# Side-chain replacements in a minibinder against dephospho-CoA kinase

The target was dephospho-CoA kinase, the enzyme that completes coenzyme A synthesis, from an unclassified member of Candidatus Micrarchaeota. Its binding site spanned helices, strands and loops, with a hydrophobic patch bordered by arginines and lysines.

Target sequence: MIYGLTGLLGAGKGEVARILVQSARCRVFLMSDELRALMCKRGLKITRVSLQDFATESRRTKGDGFIAESLAKKIGAANARCAVVDGIRNPAEVRVFRRAFGNNFKLVGVVAPLKVRFARARKRGREAEAKTLAAFRESDRREAKSEGFGIAACVKLADATVRNGASLRLLRARVRSILEQDRVLGD

Starting 66-residue binder: SRRRRPRTPAEAERNARLDARIDQLLDQYERQGGPGVNDLNVEYLFGDDEDDYRALIRKLERLIAQ

Co-folded model of the target and the binder:
Amino acid sequence: MIYGLTGLLGAGKGEVARILVQSARCRVFLMSDELRALMCKRGLKITRVSLQDFATESRRTKGDGFIAESLAKKIGAANARCAVVDGIRNPAEVRVFRRAFGNNFKLVGVVAPLKVRFARARKRGREAEAKTLAAFRESDRREAKSEGFGIAACVKLADATVRNGASLRLLRARVRSILEQDRVLGD
Amino acid sequence: SRRRRPRTPAEAERNARLDARIDQLLDQYERQGGPGVNDLNVEYLFGDDEDDYRALIRKLERLIAQ
């Protein structure tokens, strides 16, 4: 089973991935790592600017699903009993994974209310993150509803949704329920 | 505009109860095969304050009653 994770900043995708690793020994694949690997293959120097430029140009010339197509090949070759794909950000990427893996792919939306996500993002204190609720809301809207790149559109497509507005205990229970339904838990 | 004071423990508990209620109602609506569950999950995602939570609860209660 391959679990694709989508969700806005502060929703708890990292926590969901950790639970999947702990409960079902899932292997984690990051979209951002695949982007970097594609750049390294081409001899490109990785900086914040070049990473963004490469991602933008690749999507413009090769399609919004290009990075996902590359990563899907690696996931297939790995032949893991459980895999997690973290960083799915647009519907084209969802379509790539669904086409590649069929019923063996499940898109999981990780959601939490805006103020909960803001509090979590602020606690991490990273330089690039918005410092006020108003700035966070604006950045969040842009990320969620970007045409062709919307995480909200991915959540609408989700096969399962994990709500993370309360406690880690409830989150763990929800993730384990998904694994039980898919018969991936505990071997 | 005025700075918001930190939330009190009582306010935090109330928000947790409202969140748990939304979670329960969304699970119930999904189990009964309610259409548009993922659109409601997007509404939950953009929920900002107590009024948003209560509006979503009222909406879910209406939908379940149908």

All structures and outcomes here were computed rather than measured, so real binding may differ. Each round modified the best design so far, called the template.

## Round 1: L26D/D48Y

The predicted outcome of L26D/D48Y was a loss of binding. Binder L26, in helix 1, had rested against target R163, while binder loop residue D48 touched target K115 and formed a salt bridge with R137. The variant could not be placed reliably. Losing either the leucine's packing or the charge pair could have been responsible.

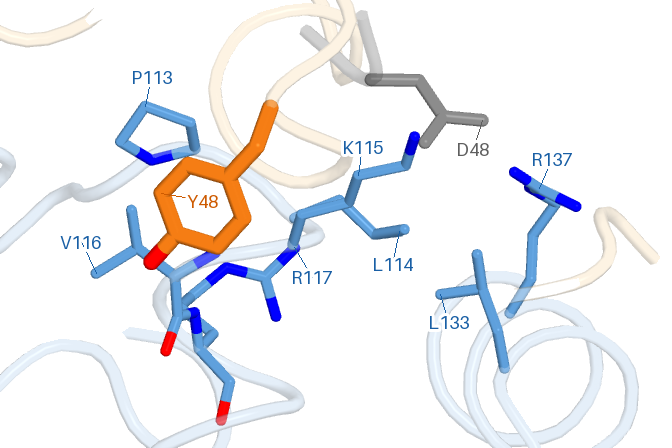
D48Y overlaid on the template's pose near target K115 and R137, with the old side chain gray, the new one orange and target residues blue. Here and below, any dashes link polar atoms that lie close in one sampled model; only those that persist from model to model count as bonds in the text.

## Round 2: N38I/N41Y

Carrying N38I/N41Y, the binder was predicted to be weaker than the template. Both helix 2 asparagines had hydrogen bonded to target T161, with N38 also reaching the target backbone at K156 and A158, and N41 reaching target R163. No dependable pose emerged. Isoleucine's side chain cannot make such bonds and tyrosine is much bulkier, so either may have hurt.

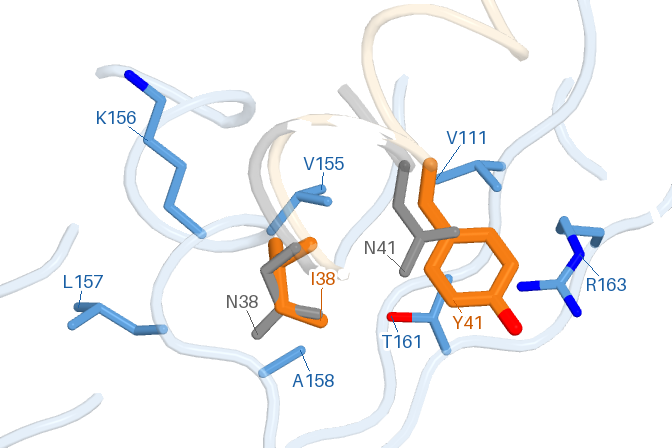
N38I/N41Y overlaid on the template's pose, beside target K156, A158, T161 and R163.

## Round 3: D23L

Following D23L, the modelled complex showed impaired binding. Binder D23, in helix 1, had formed salt bridges with target R163 and R174, and with leucine the binder's placement became uncertain. This lone replacement suggested that the arginine pair needed a negative partner here.

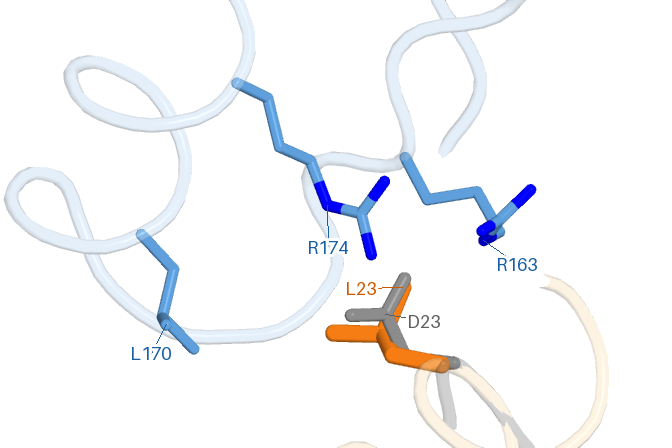
D23L superimposed on the template's pose, near target R163 and R174.

## Round 4: L45M

Swapped into the template, L45M greatly boosted predicted binding. Binder L45, in helix 2, had packed against target L8, V111 and R117. Methionine kept the first two, traded the R117 packing for target A152 and V155, and preserved its backbone hydrogen bonds to target L114 and R117.

The longer, flexible side chain probably fitted the hydrophobic patch better, even though binder D19 and Y44 lost their contacts with target G165. L45M was carried forward.

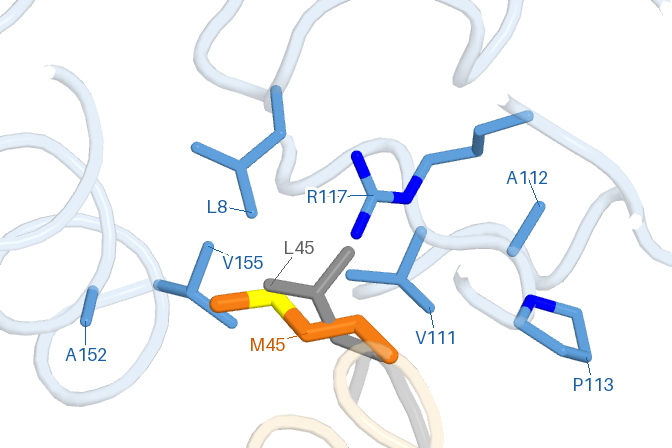
L45M among target L8, V111, R117, A152 and V155.

## Round 5: N38Q/D39P

The computed outcome of N38Q/D39P was weaker binding. Binder Q38 still leaned on target K156 and bonded to the A158 backbone, but lost asparagine's bond to the K156 backbone. Binder D39 had only grazed K156, and proline made no lasting contact. The missing bond or proline's strain on helix 2 may have outweighed binder D19's return to target G165.

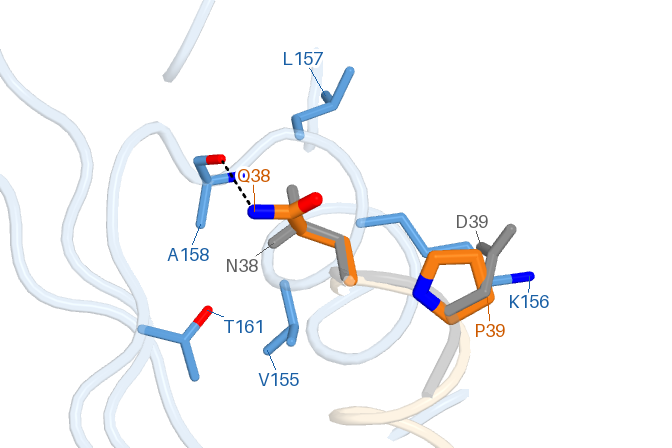
N38Q/D39P beside target K156 and A158.

## Round 6: Y44H/D48E

With Y44H/D48E, the binder was expected to be far weaker than the template. Binder Y44, in helix 2, had nestled against target V111, A112, P113 and R163, while binder D48 engaged target K115 and R137. There was no trustworthy new pose. Glutamate kept the charge, making the smaller, more polar histidine a plausible cause, though it was not tested alone.

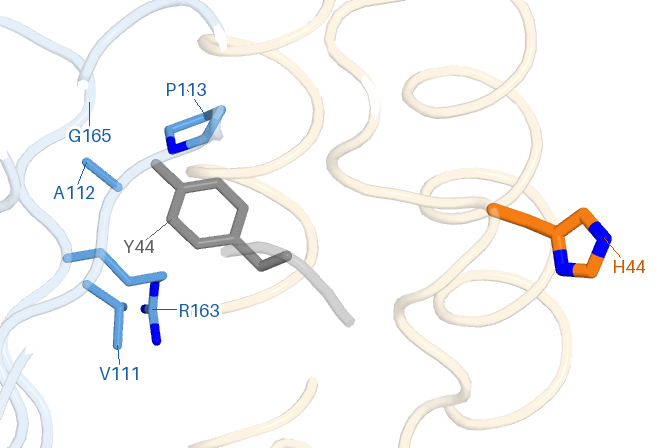
Y44H laid onto the template's pose, near target V111, A112, P113 and R163.

## Round 7: Y44N/D48Y

Following Y44N/D48Y, predicted binding was severely impaired. The binder gave up both the ring that had covered target V111 through P113 and the carboxylate paired with target R137, and could not be positioned with confidence. Both large losses involving binder Y44 fitted a need for its broad ring, but position 48 changed each time too.

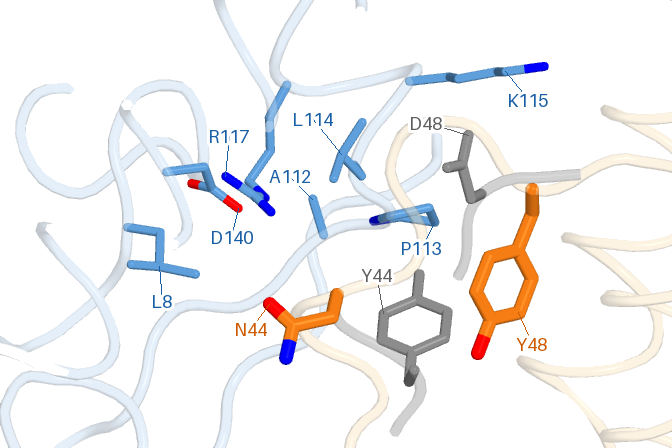
Y44N/D48Y overlaid on the template's pose, near target A112, P113, L114 and K115.

## Round 8: L26Y

Introduced into the template, L26Y impaired modelled binding. Tyrosine lay against target R163 as leucine had, and binder D48 gained packing with target L114 and K115. These contacts did not explain the loss.

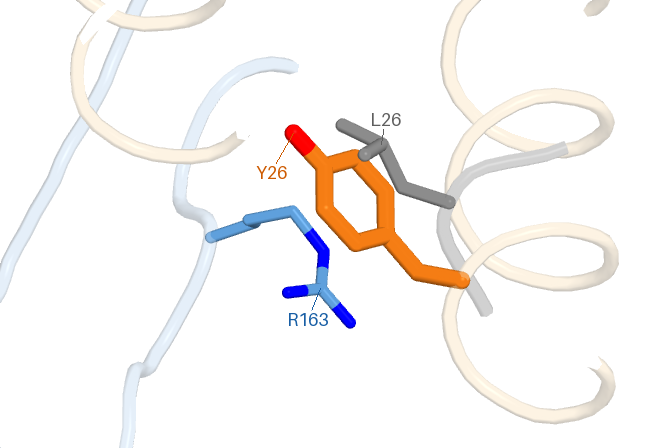
L26Y beside target R163.

## Round 9: R7M/N41H

The outcome of R7M/N41H was a predicted gain in binding. Binder loop residue R7 had sat against the like-charged target K115, which methionine merely brushed. Binder H41 gave up asparagine's hydrogen bond to target T161, kept the one to R163, and packed against both.

Elsewhere, binder D19 regained target G165 and binder D23 added a backbone hydrogen bond with R163, while binder D48 lost one with K115. Reduced repulsion, better packing or both could have helped. Both replacements joined the template.

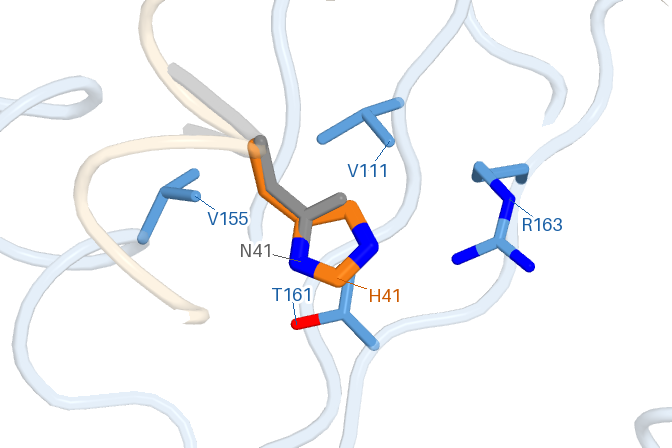
N41H beside target T161 and R163.

## Round 10: D27E/D39P

Carrying D27E/D39P, the binder was predicted to be about as strong as the template. In helix 1, binder E27 preserved aspartate's salt bridges to target R163 and R174, suggesting that this position tolerated a longer acid. Proline removed only a faint contact with target K156, and other contacts shifted without net benefit. Neither replacement was kept.

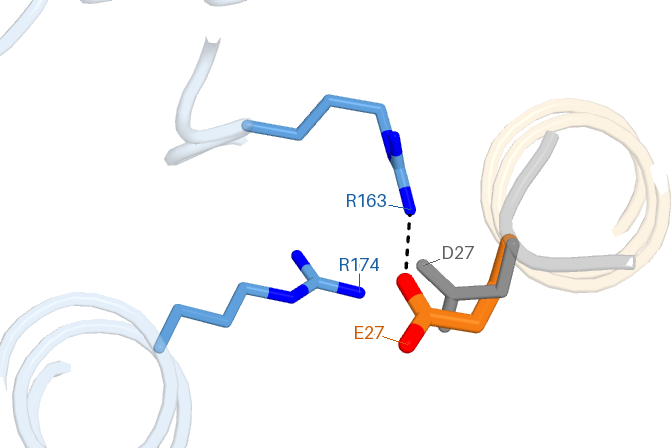
D27E with target R163 and R174.

## Round 11: D19H/L26Q

After D19H/L26Q, the modelled complex showed much poorer binding. Binder position 19, in helix 1, switched from target G165 to P113. Binder Q26 kept the packing against target R163 and added a hydrogen bond, but binder H41 lost its own bond to that arginine. Glutamine may have competed for R163, although the effect of D19H could not be separated.

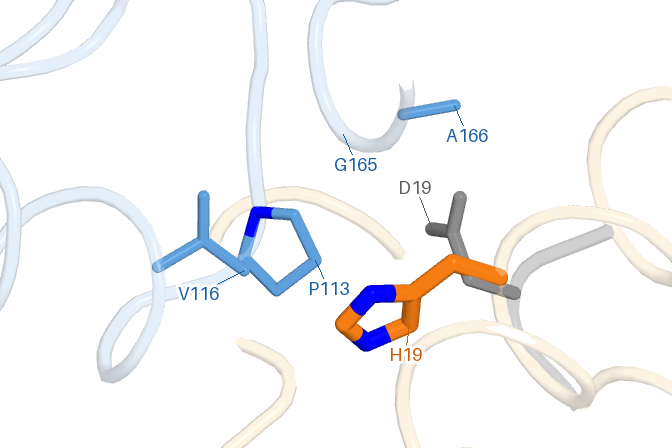
D19H near target P113 and G165.

## Round 12: D23Q/D39W

Swapped into the template, D23Q/D39W sharply reduced expected binding. Binder Q23 still reached target R163 and R174, but through hydrogen bonds instead of salt bridges. Binder W39 packed against target K156, which aspartate had scarcely touched. As with D23L, losing the negative charge seemed the likeliest cause.

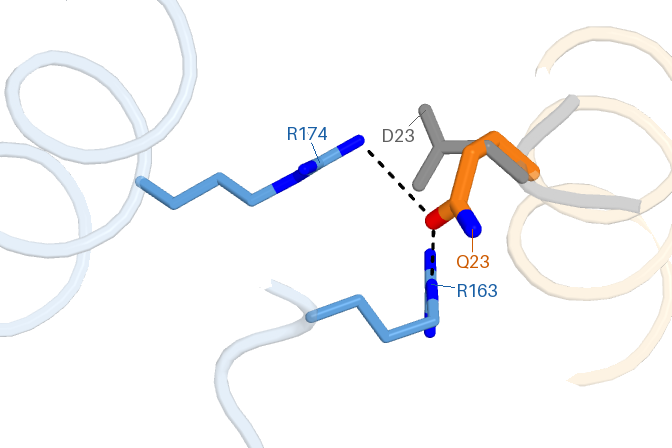
D23Q with target R163 and R174.

## Round 13: D23W/V42W

The predicted outcome of D23W/V42W was a large loss of binding. Binder D23 had paired with the two target arginines, and binder V42, in helix 2, had fitted against target V155 and K156. No reliable arrangement was found. The charge was again missing, and the bulky rings may also have crowded the interface.

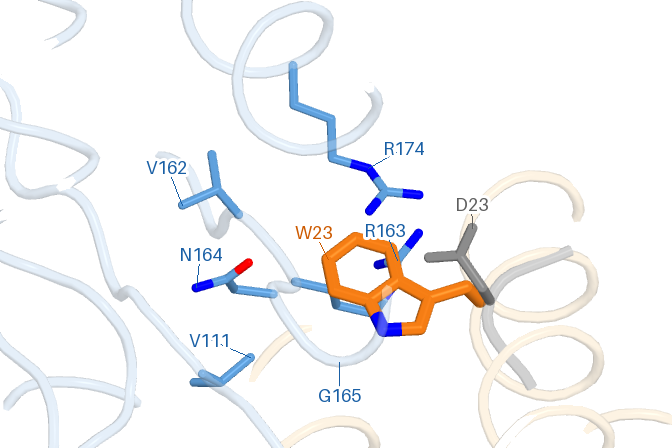
D23W superimposed on the template's pose, near target R163, G165 and R174.

## Round 14: M7D/H41K

Carrying M7D/H41K, the binder was computed to be far weaker than the template. Binder D7 made no stable contact, losing methionine's light touch on target K115. Binder K41 hydrogen bonded to target T161 but put a positive charge beside R163, histidine's former partner.

That arginine also lost its salt bridge with binder E30 and its backbone hydrogen bond with binder D23. Repulsion plausibly outweighed a new salt bridge between binder D39 and target K156.

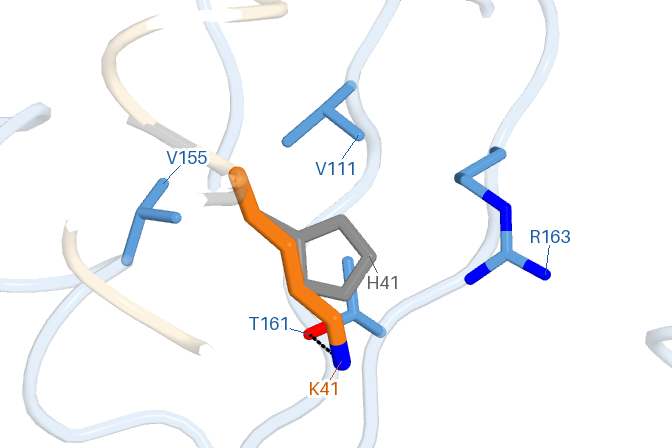
H41K beside target T161 and R163.

## Round 15: F46L/G47S

Following F46L/G47S, the complex showed improved predicted binding. Binder F46, ending helix 2, had packed against target L8 and A144, whereas leucine only skimmed those and D140. In the adjoining loop, binder S47 retained glycine's backbone hydrogen bond with target L114.

Binder Y44 regained its bond to the target G165 backbone, and binder D48 gained packing with L114. Perhaps the segment settled better, but neither replacement could be credited alone. Both were kept.

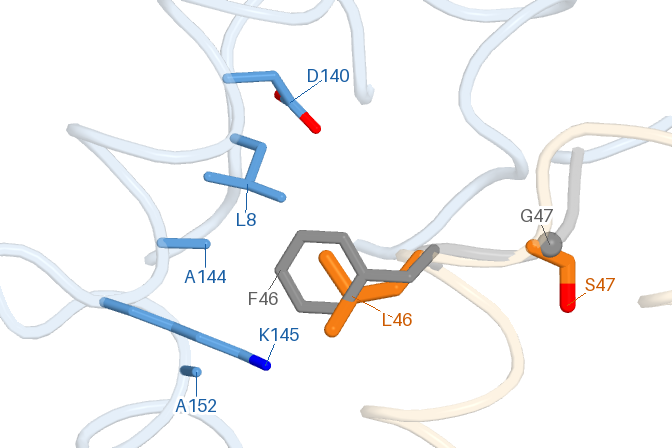
F46L/G47S near target L8, D140 and A144.

## The best design

The top-ranked design carried R7M/N41H/L45M/F46L/G47S. It was predicted to bind far better than the start, with a confidently modelled interface.

Final sequence: SRRRRPMTPAEAERNARLDARIDQLLDQYERQGGPGVNDLHVEYMLSDDEDDYRALIRKLERLIAQ

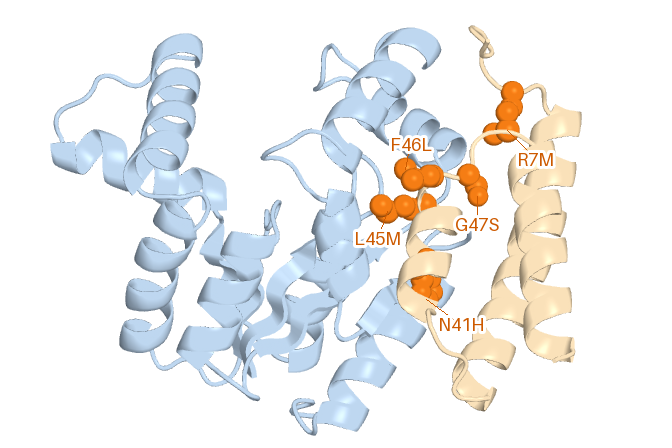
The final complex, with the target pale blue, the binder pale orange and side chains that differ from the start as orange spheres.

## What this target wants

The predictions favored acidic binder residues facing target R163 and R174: aspartate at 23 and either acid at 27, with leucine at 26 packing alongside. On the hydrophobic patch they favored methionine at binder 45, the clearest single gain.

Evidence from paired replacements was less direct, but supported binder N38 for bonding to the target backbone, H41 against R163, compact V42, aromatic Y44, and D48 opposite target R137. Neutral M7 and the L46/S47 combination also suited the binder.

The predictions argued against removing the binder's charge at 23, shrinking Y44 or placing a positive side chain next to target R163. Extra contacts alone did not reliably improve predicted binding.